# Single-residue replacements in a 64-residue minibinder against a Nudix hydrolase domain-containing protein

The target is a Nudix hydrolase domain-containing protein from Acidobacteriota bacterium.

Target sequence: MLIDTVNKVDQVTGTIEKAAALDAGVNFRVVHVFVFNDKGELLIQQIPQGKRHAGMWGSSVAGYVYSGESYEQAALRRLRQELGIDTPQRTIHTPMPLILKTTMKEGEADKFIALFTTKTSLSPVPNSAEVAAINWINVDDVEGLAQAGMRQFTPTFLHLIEAIKKQETTP

Starting binder sequence: MYSDEEIEEMIEKLKKYPLLRKIAILIYNQYRKFKGLPPLTKEEFEEGMKNPTKDMGQVFLGMI

Computed backbone of the complex, before any changes:
Amino acid sequence: MLIDTVNKVDQVTGTIEKAAALDAGVNFRVVHVFVFNDKGELLIQQIPQGKRHAGMWGSSVAGYVYSGESYEQAALRRLRQELGIDTPQRTIHTPMPLILKTTMKEGEADKFIALFTTKTSLSPVPNSAEVAAINWINVDDVEGLAQAGMRQFTPTFLHLIEAIKKQETTP
Amino acid sequence: MYSDEEIEEMIEKLKKYPLLRKIAILIYNQYRKFKGLPPLTKEEFEEGMKNPTKDMGQVFLGMI
């Protein structure tokens, strides 16, 4: 499966096989989604055995942006694939909110991350091949759970939490 | 349509939980951008929470 490589300003420069991206030291795109329920709780997922960061908890969904996809298209694809959530845009007039764009180092490379949010009133149907477990938490509990050693969170999820805290609410 | 009680319950949660509140502000400002409106500051959002408009409450519950 091919993903896009990007320059320092998130413009496509080429393609690479997904499996080779981390070792190649190239910049690439990923997407994360935070899914909330009617109580304002965040869905977290546990990474299954056999994957990088197995047993750790993170964003509701996450994945590489494939070559030819927008960030939003990748977000919608991961929601369907990992959680069985079919969230078509409610109307053509209200896109899924993109609340943060940030970067994270992966060795010498920059990983470009778009973070979307969505809400569901339905029970997710996790894909057992990709998701070991799910849980609903208050997002404000993440730091305390991590510090108490009660949950291991992925480095990217913790980076997103810190980036949200630092985000300015004015232009 | 969310009821006045549902809106008030979410407002009380946003008062209690600062990170959730930050996320709600970011979401609401994406909605405002889509509508061609300027973003709210943290202070403006928090002032609006004291007497939330029906539009503000419906957007929050529909998006959070």

All structures and all effects described here come from computation, with the effects judged from modelled interfaces; nothing has been measured in an experiment.

## 1. K to R at position 22

This design makes one replacement in the binder's helix 2, K to R at position 22. It ranks about level with the starting design, which remains the best design so far. In the starting design, K22 lies against I164, Q167 and T169 of the target, and its side chain hydrogen-bonds to the backbone of K165 and Q167. R22 keeps both hydrogen bonds, adds one to the backbone of I164, and rests on K165 instead. Both side chains are long and positively charged, which probably explains the similar result.

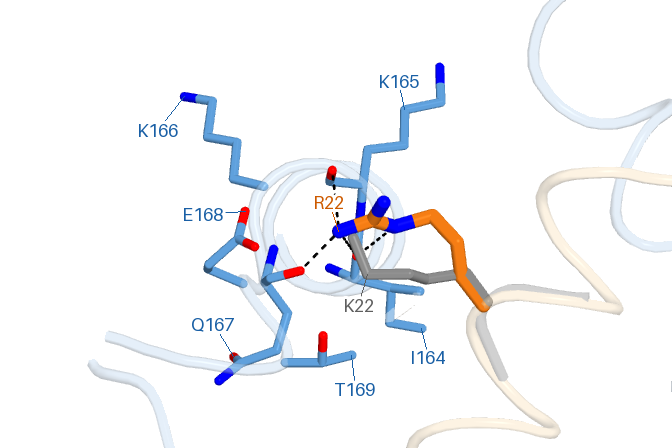
Close-up of K to R at position 22, with the old side chain in gray, the new one in orange and target residues I164, K165 and Q167 among those in blue. In every panel, a dashed line is a polar contact in that particular model; the text goes by what most predictions agree on, which may be fewer bonds.

## 2. P to M at position 39

The replacement is P to M at position 39, in a binder loop. In silico it performs about as well as the best design so far, still the starting one, and is not carried forward. P39 sits against P171 near the target's C-terminal end, whereas M39 makes only marginal contact there. Elsewhere, the binder's K22 gains a hydrogen bond to the backbone of I164, while F34 loses its contact with H93. The flexible methionine seems to find no better partner than the proline had.

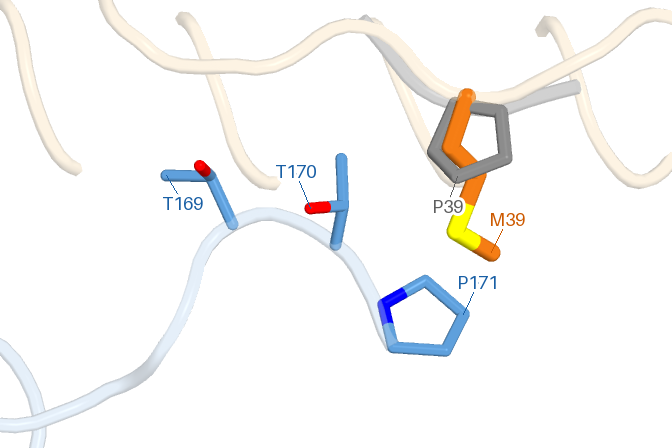
Close-up of P to M at position 39, with target residues T169, T170 and P171.

## 3. L to E at position 40

Next to that site, still in the loop, the replacement is L to E at position 40. The modelled interaction is essentially unchanged, and the starting design stays the best design so far. L40 only grazes T169 of the target, and so does E40. Swapping a greasy side chain for a charged one probably matters little here because the position has so little contact with the target.

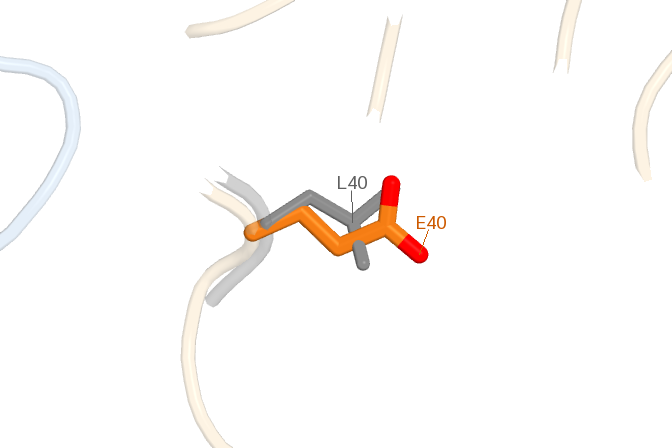
Close-up of L to E at position 40, with no target residue close enough to be drawn.

## 4. M to W at position 10

In helix 1 of the binder, the replacement is M to W at position 10. No clear change in binding is predicted, so the starting design is retained. M10 lightly touches D38, K39 and G40 of the target; the larger W10 makes firmer contact with K39 and G40. Binder residue Y31 also gains a contact with T94, but K22 loses one with T169. Added aromatic surface at this edge does not translate into a better rank, and the contacts do not settle why.

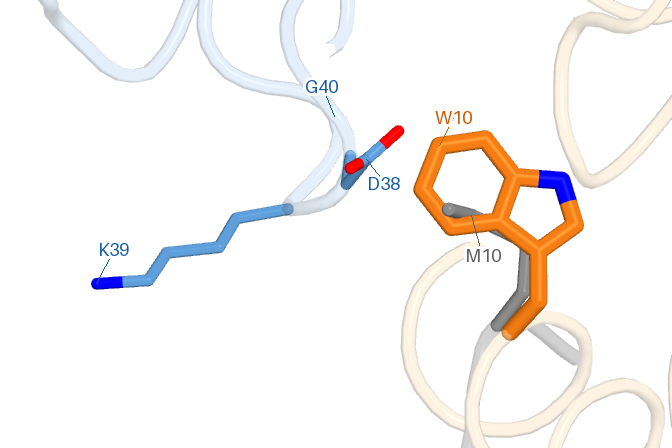
Close-up of M to W at position 10, with target residues D38, K39 and G40.

## 5. M to N at position 63

The replacement here is M to N at position 63, in the loop near the binder's C-terminus. It is predicted to strengthen binding and becomes the best design so far. M63 rests on P97 of the target. N63 instead lies against R90 and T118, and its backbone hydrogen-bonds to R90. Around it, the binder's F60 settles against F36 and G40, and F45 against T169, while K22 and I25 lose their contacts with T169. The gain may owe more to this wider rearrangement, especially the added aromatic contacts, than to the asparagine side chain itself.

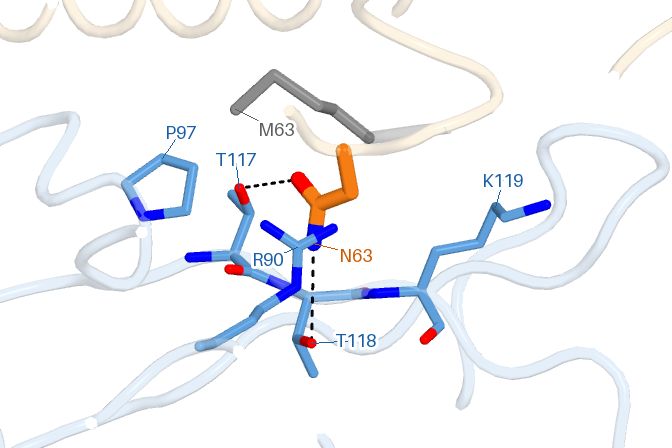
Close-up of M to N at position 63, with target residues R90, P97, T117, T118 and K119.

## 6. D to I at position 55

Starting from the design with N63, the replacement is D to I at position 55, in helix 4. This design outperforms its parent in silico and is carried forward as the best design so far. Neither D55 nor I55 has a lasting contact with the target, so any effect must be indirect. The visible change is at the binder's Y2, which now hydrogen-bonds to D38 and lies against D38 and K119. Better placement of that tyrosine may account for the improvement, though the contacts do not show how position 55 brings it about.

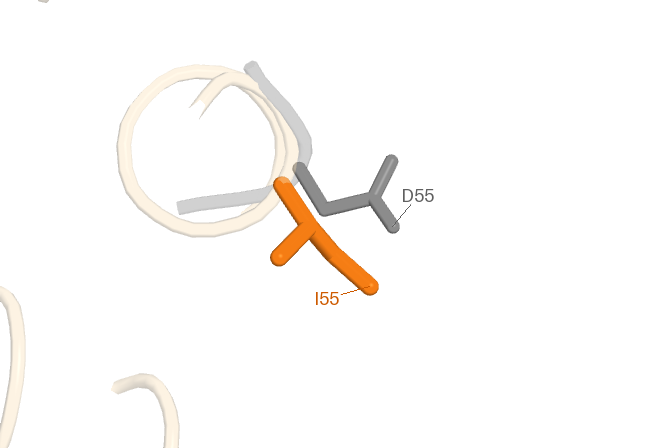
Close-up of D to I at position 55, with no target residue close enough to be drawn.

## 7. F to A at position 60

In helix 4 of the design that now carries N63 and I55, the replacement is F to A at position 60. It is predicted to weaken binding by a large margin, and the best design so far stands. F60 covers F36 and G40 on the target; A60 has no lasting contact. The binder's Y2 also loses its contact with D38 and its hydrogen bond to S121, and L61 loses its contact with D38. The small methyl group probably cannot fill the space left by the aromatic ring.

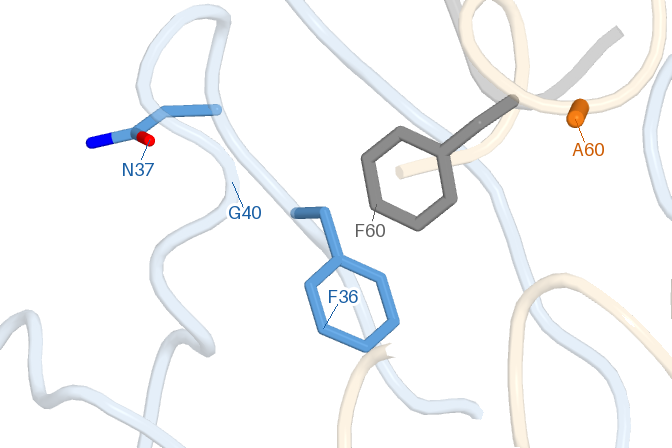
Close-up of F to A at position 60, with target residues F36, N37 and G40.

## 8. I to L at position 23

On helix 2, the replacement is I to L at position 23. The design ranks worse than the best design so far and is dropped. The two side chains are equally greasy, and both touch the same target residues: F36, V139 and I164. Binder residues M10, Y31 and F34 even gain contacts, with K39, P97 and P97 respectively. Against that, Y2 loses its hydrogen bonds to K119 and S121 and its packing against K119. Those losses may explain the weaker prediction, since the contacts at position 23 itself do not.

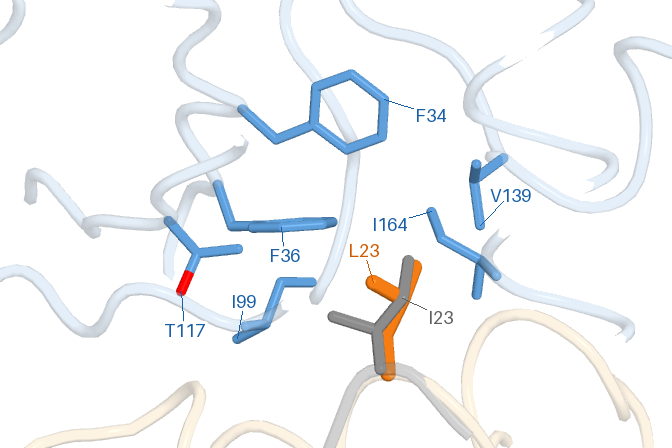
Close-up of I to L at position 23, with target residues F34, F36, I99, T117, V139 and I164.

## 9. K to Q at position 22

Position 22 in helix 2 is revisited, this time with K to Q. The complex is predicted to be strongly destabilized, and the best design so far is unchanged. K22 touches I164, K165 and Q167, with side-chain hydrogen bonds to the backbone of K165 and Q167. Q22 still hydrogen-bonds to the backbone of I164 and Q167 but packs only against I164. The binder's I64 gains contacts with F36 and K119, while Y2 loses those with D38 and its hydrogen bond to K119. Glutamine is shorter and uncharged, so the site probably needs the length or positive charge that lysine and arginine share.

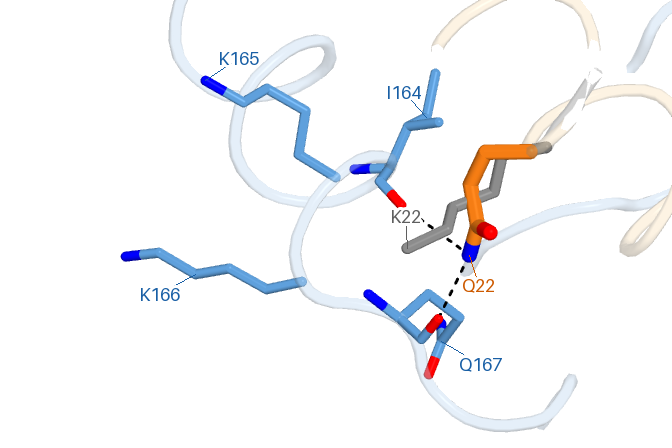
Close-up of K to Q at position 22, with target residues I164, K165, K166 and Q167.

## 10. K to E at position 13

On the binder's helix 1, the replacement is K to E at position 13. The modelled interaction becomes far weaker, and the design is not kept. K13 lies along K39 of the target and its side chain hydrogen-bonds to that residue's backbone. E13 has no lasting contact with the target at all. Glutamate is shorter and carries the opposite charge, which likely makes it a poor substitute for lysine in this contact.

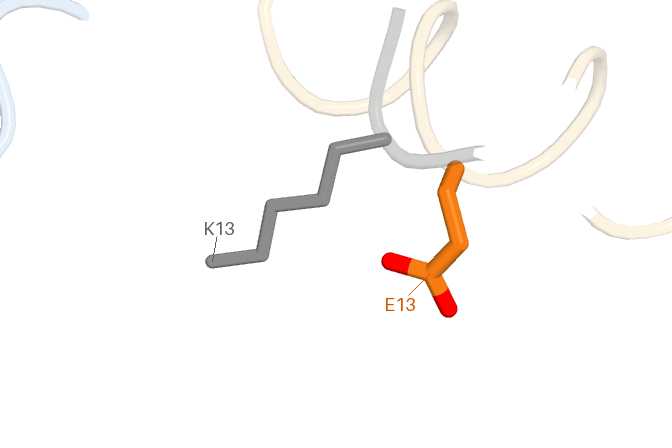
Close-up of K to E at position 13, with the old binder laid onto the new pose and no target residue close enough to be drawn.

## 11. Q to R at position 30

Further along helix 2, the replacement is Q to R at position 30. Its rank is about the same as that of the best design so far, which stays in place. Q30 rests on P97 and L98 of the target, and its side chain hydrogen-bonds to the backbone of L98. R30 keeps only the contact with P97. The lost hydrogen bond carries no clear predicted penalty, and the contacts do not reveal what offsets it.

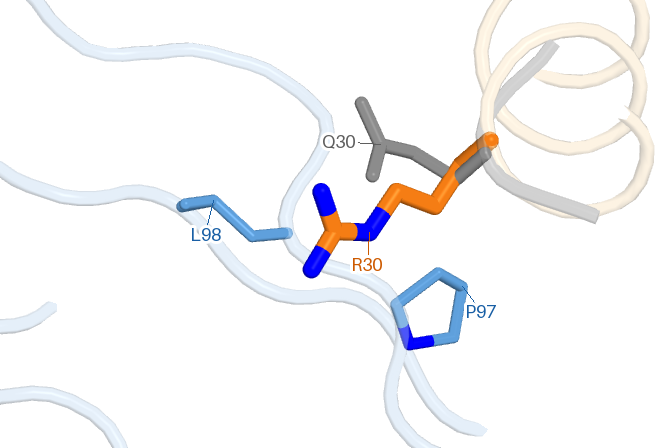
Close-up of Q to R at position 30, with target residues P97 and L98.

## 12. F to V at position 60

Back in helix 4, the replacement is F to V at position 60. The design underperforms the best design so far in silico and is set aside. V60 loses the phenylalanine's contacts with F36 and G40, and the binder moves relative to the target. I25, N63 and I64 of the binder pick up contacts with T169, P97 and F36, but Y2 loses those with D38 and its packing against K119. Valine is greasy yet smaller than phenylalanine and has no ring, so it probably fills the site poorly.

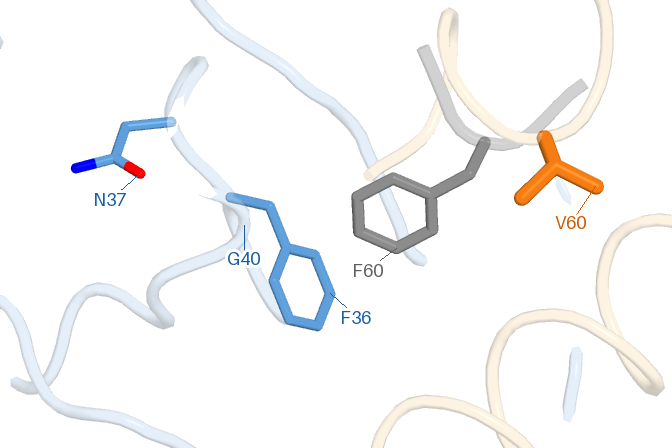
Close-up of F to V at position 60, with target residues F36, N37 and G40.

## 13. F to M at position 60

The same helix 4 site now takes F to M at position 60. Binding is predicted to be much weaker, leaving the best design so far as it was. Like valine, M60 has no lasting contact with the target. The binder's I64 moves against F36, but Y2 again loses its contacts with D38 and its packing on K119. Methionine is long and greasy, so hydrophobic bulk alone seems insufficient; the flat aromatic ring appears to matter.

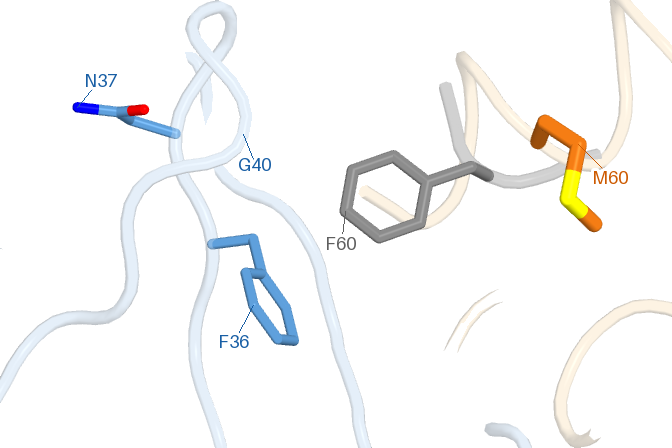
Close-up of F to M at position 60, with target residues F36, N37 and G40.

## 14. L to Y at position 61

One residue along helix 4, the replacement is L to Y at position 61. It ranks worse than the best design so far and goes no further. L61 leans on D38 of the target. Y61 keeps that contact, adds K119, and gains a side-chain hydrogen bond to the backbone of D38. The local contacts therefore look richer, not poorer, and they do not explain the predicted loss.

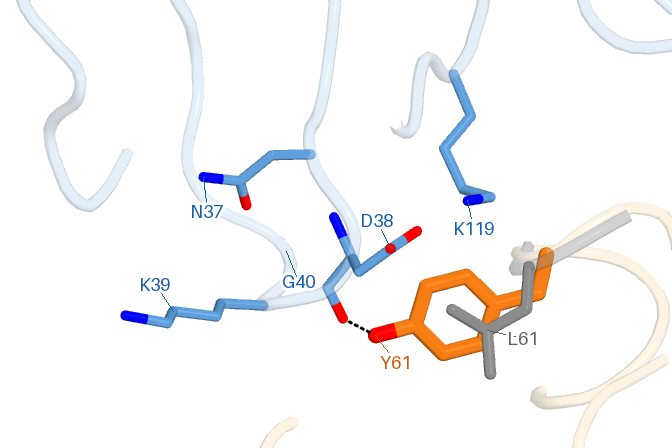
Close-up of L to Y at position 61, with target residues N37, D38, K39, G40 and K119.

## 15. L to H at position 19

Near the start of helix 2, the replacement is L to H at position 19. The prediction is a severe loss of binding, and the best design so far is retained. L19 sits among V139, D140, I161 and I164 of the target, with its backbone hydrogen-bonded to D140. With H19, the model gives no reliable placement of the binder, so new contacts cannot be read. A polar ring is probably a poor match for a largely greasy pocket.

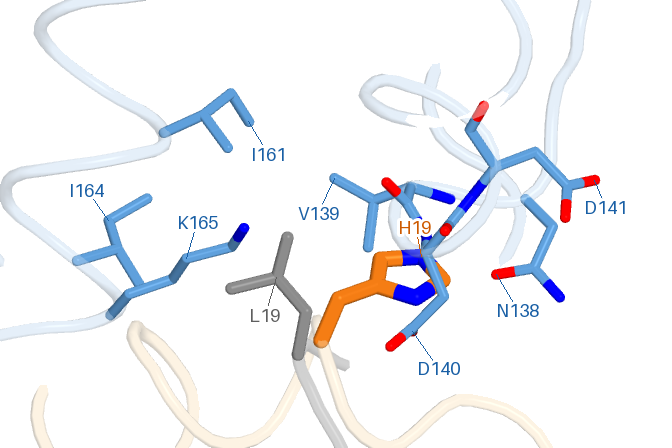
Close-up of L to H at position 19, with the variant laid onto the earlier design's pose and target residues V139, D140, I161 and I164 among those drawn.

## 16. G to Y at position 62

In the loop after helix 4, the replacement is G to Y at position 62. The predicted effect is negligible, and the best design so far keeps its place. Neither G62 nor Y62 holds a lasting contact with the target. Elsewhere, the binder's I23 gains a contact with I99, and Y2 loses its packing against K119. The new side chain probably matters little because it does not engage the target.

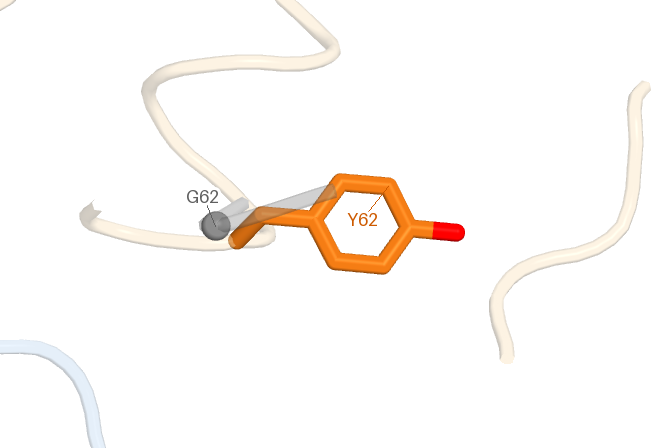
Close-up of G to Y at position 62, with no target residue close enough to be drawn.

## 17. I to H at position 23

Position 23 in helix 2 is tested again, with I to H. The complex is predicted to be heavily destabilized, and the design is rejected. I23 lies against F36, V139 and I164 of the target. With H23, the binder's position can no longer be modelled with confidence, so its contacts are unknown. Histidine is more polar than isoleucine, which likely suits these greasy neighbors badly.

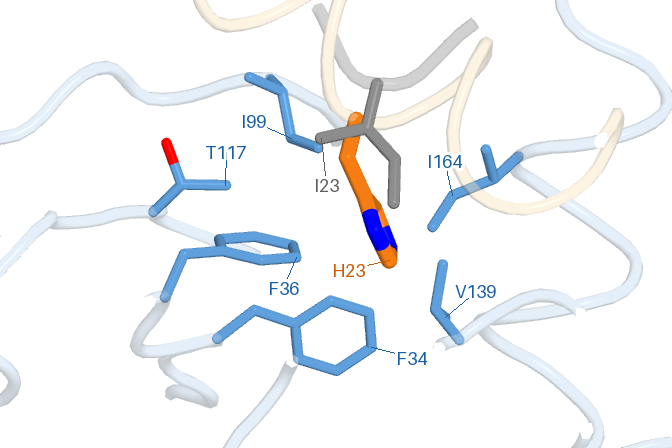
Close-up of I to H at position 23, with the variant laid onto the earlier design's pose and target residues F36, V139 and I164 among those drawn.

## 18. N to M at position 63

The last replacement, N to M at position 63, restores the original loop residue while keeping I55. It ranks about level with the best design so far and does not displace it. In this background N63 only brushes H93 of the target, and M63 has no lasting contact; Y2 also loses its packing against K119. With so little contact from either side chain, a small effect is plausible. The benefit of asparagine seen earlier thus appears to depend on the surrounding design.

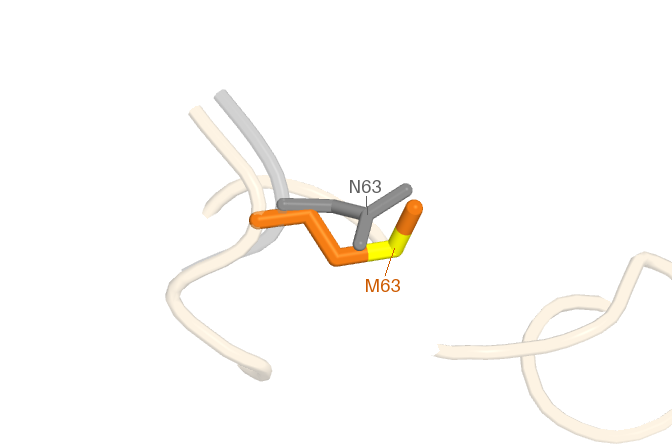
Close-up of N to M at position 63, with no target residue close enough to be drawn.

## Final design

The overall best design carries two replacements, M to N at position 63 and D to I at position 55, and is predicted to bind far more strongly than the starting design.

Final binder sequence: MYSDEEIEEMIEKLKKYPLLRKIAILIYNQYRKFKGLPPLTKEEFEEGMKNPTKIMGQVFLGNI

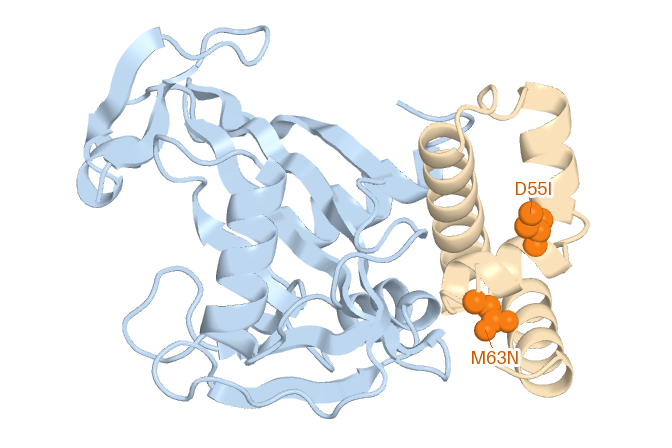
The whole final complex, with the target in pale blue, the binder in pale orange and the side chains that differ from the start as orange spheres.

## What this target wants from a binder

The predictions favor a greasy face on helix 2. L19 and I23 meet V139 and I164 of the target, and histidine at either position is predicted to be very costly. Even leucine at position 23 ranks worse, so shape may matter there as well as greasiness.

At position 60, they favor phenylalanine against F36 and G40. Alanine, valine and methionine all lose that contact and rank worse, so an aromatic side chain looks like the safer choice.

Around this core, long, positively charged side chains are favored. Position 22 tolerates lysine or arginine but not glutamine, and lysine at position 13 should not become glutamate. Y2, reaching D38, K119 and S121, accompanies the better designs, but it is never replaced itself, so its own contribution remains uncertain.

Positions 10, 30, 39, 40 and 62 tolerate the single replacements tried, with little predicted gain. Position 55 improves the prediction without touching the target, and the value of asparagine at position 63 depends on context. Added contacts are no guarantee either: tyrosine at position 61 gains them and still ranks worse.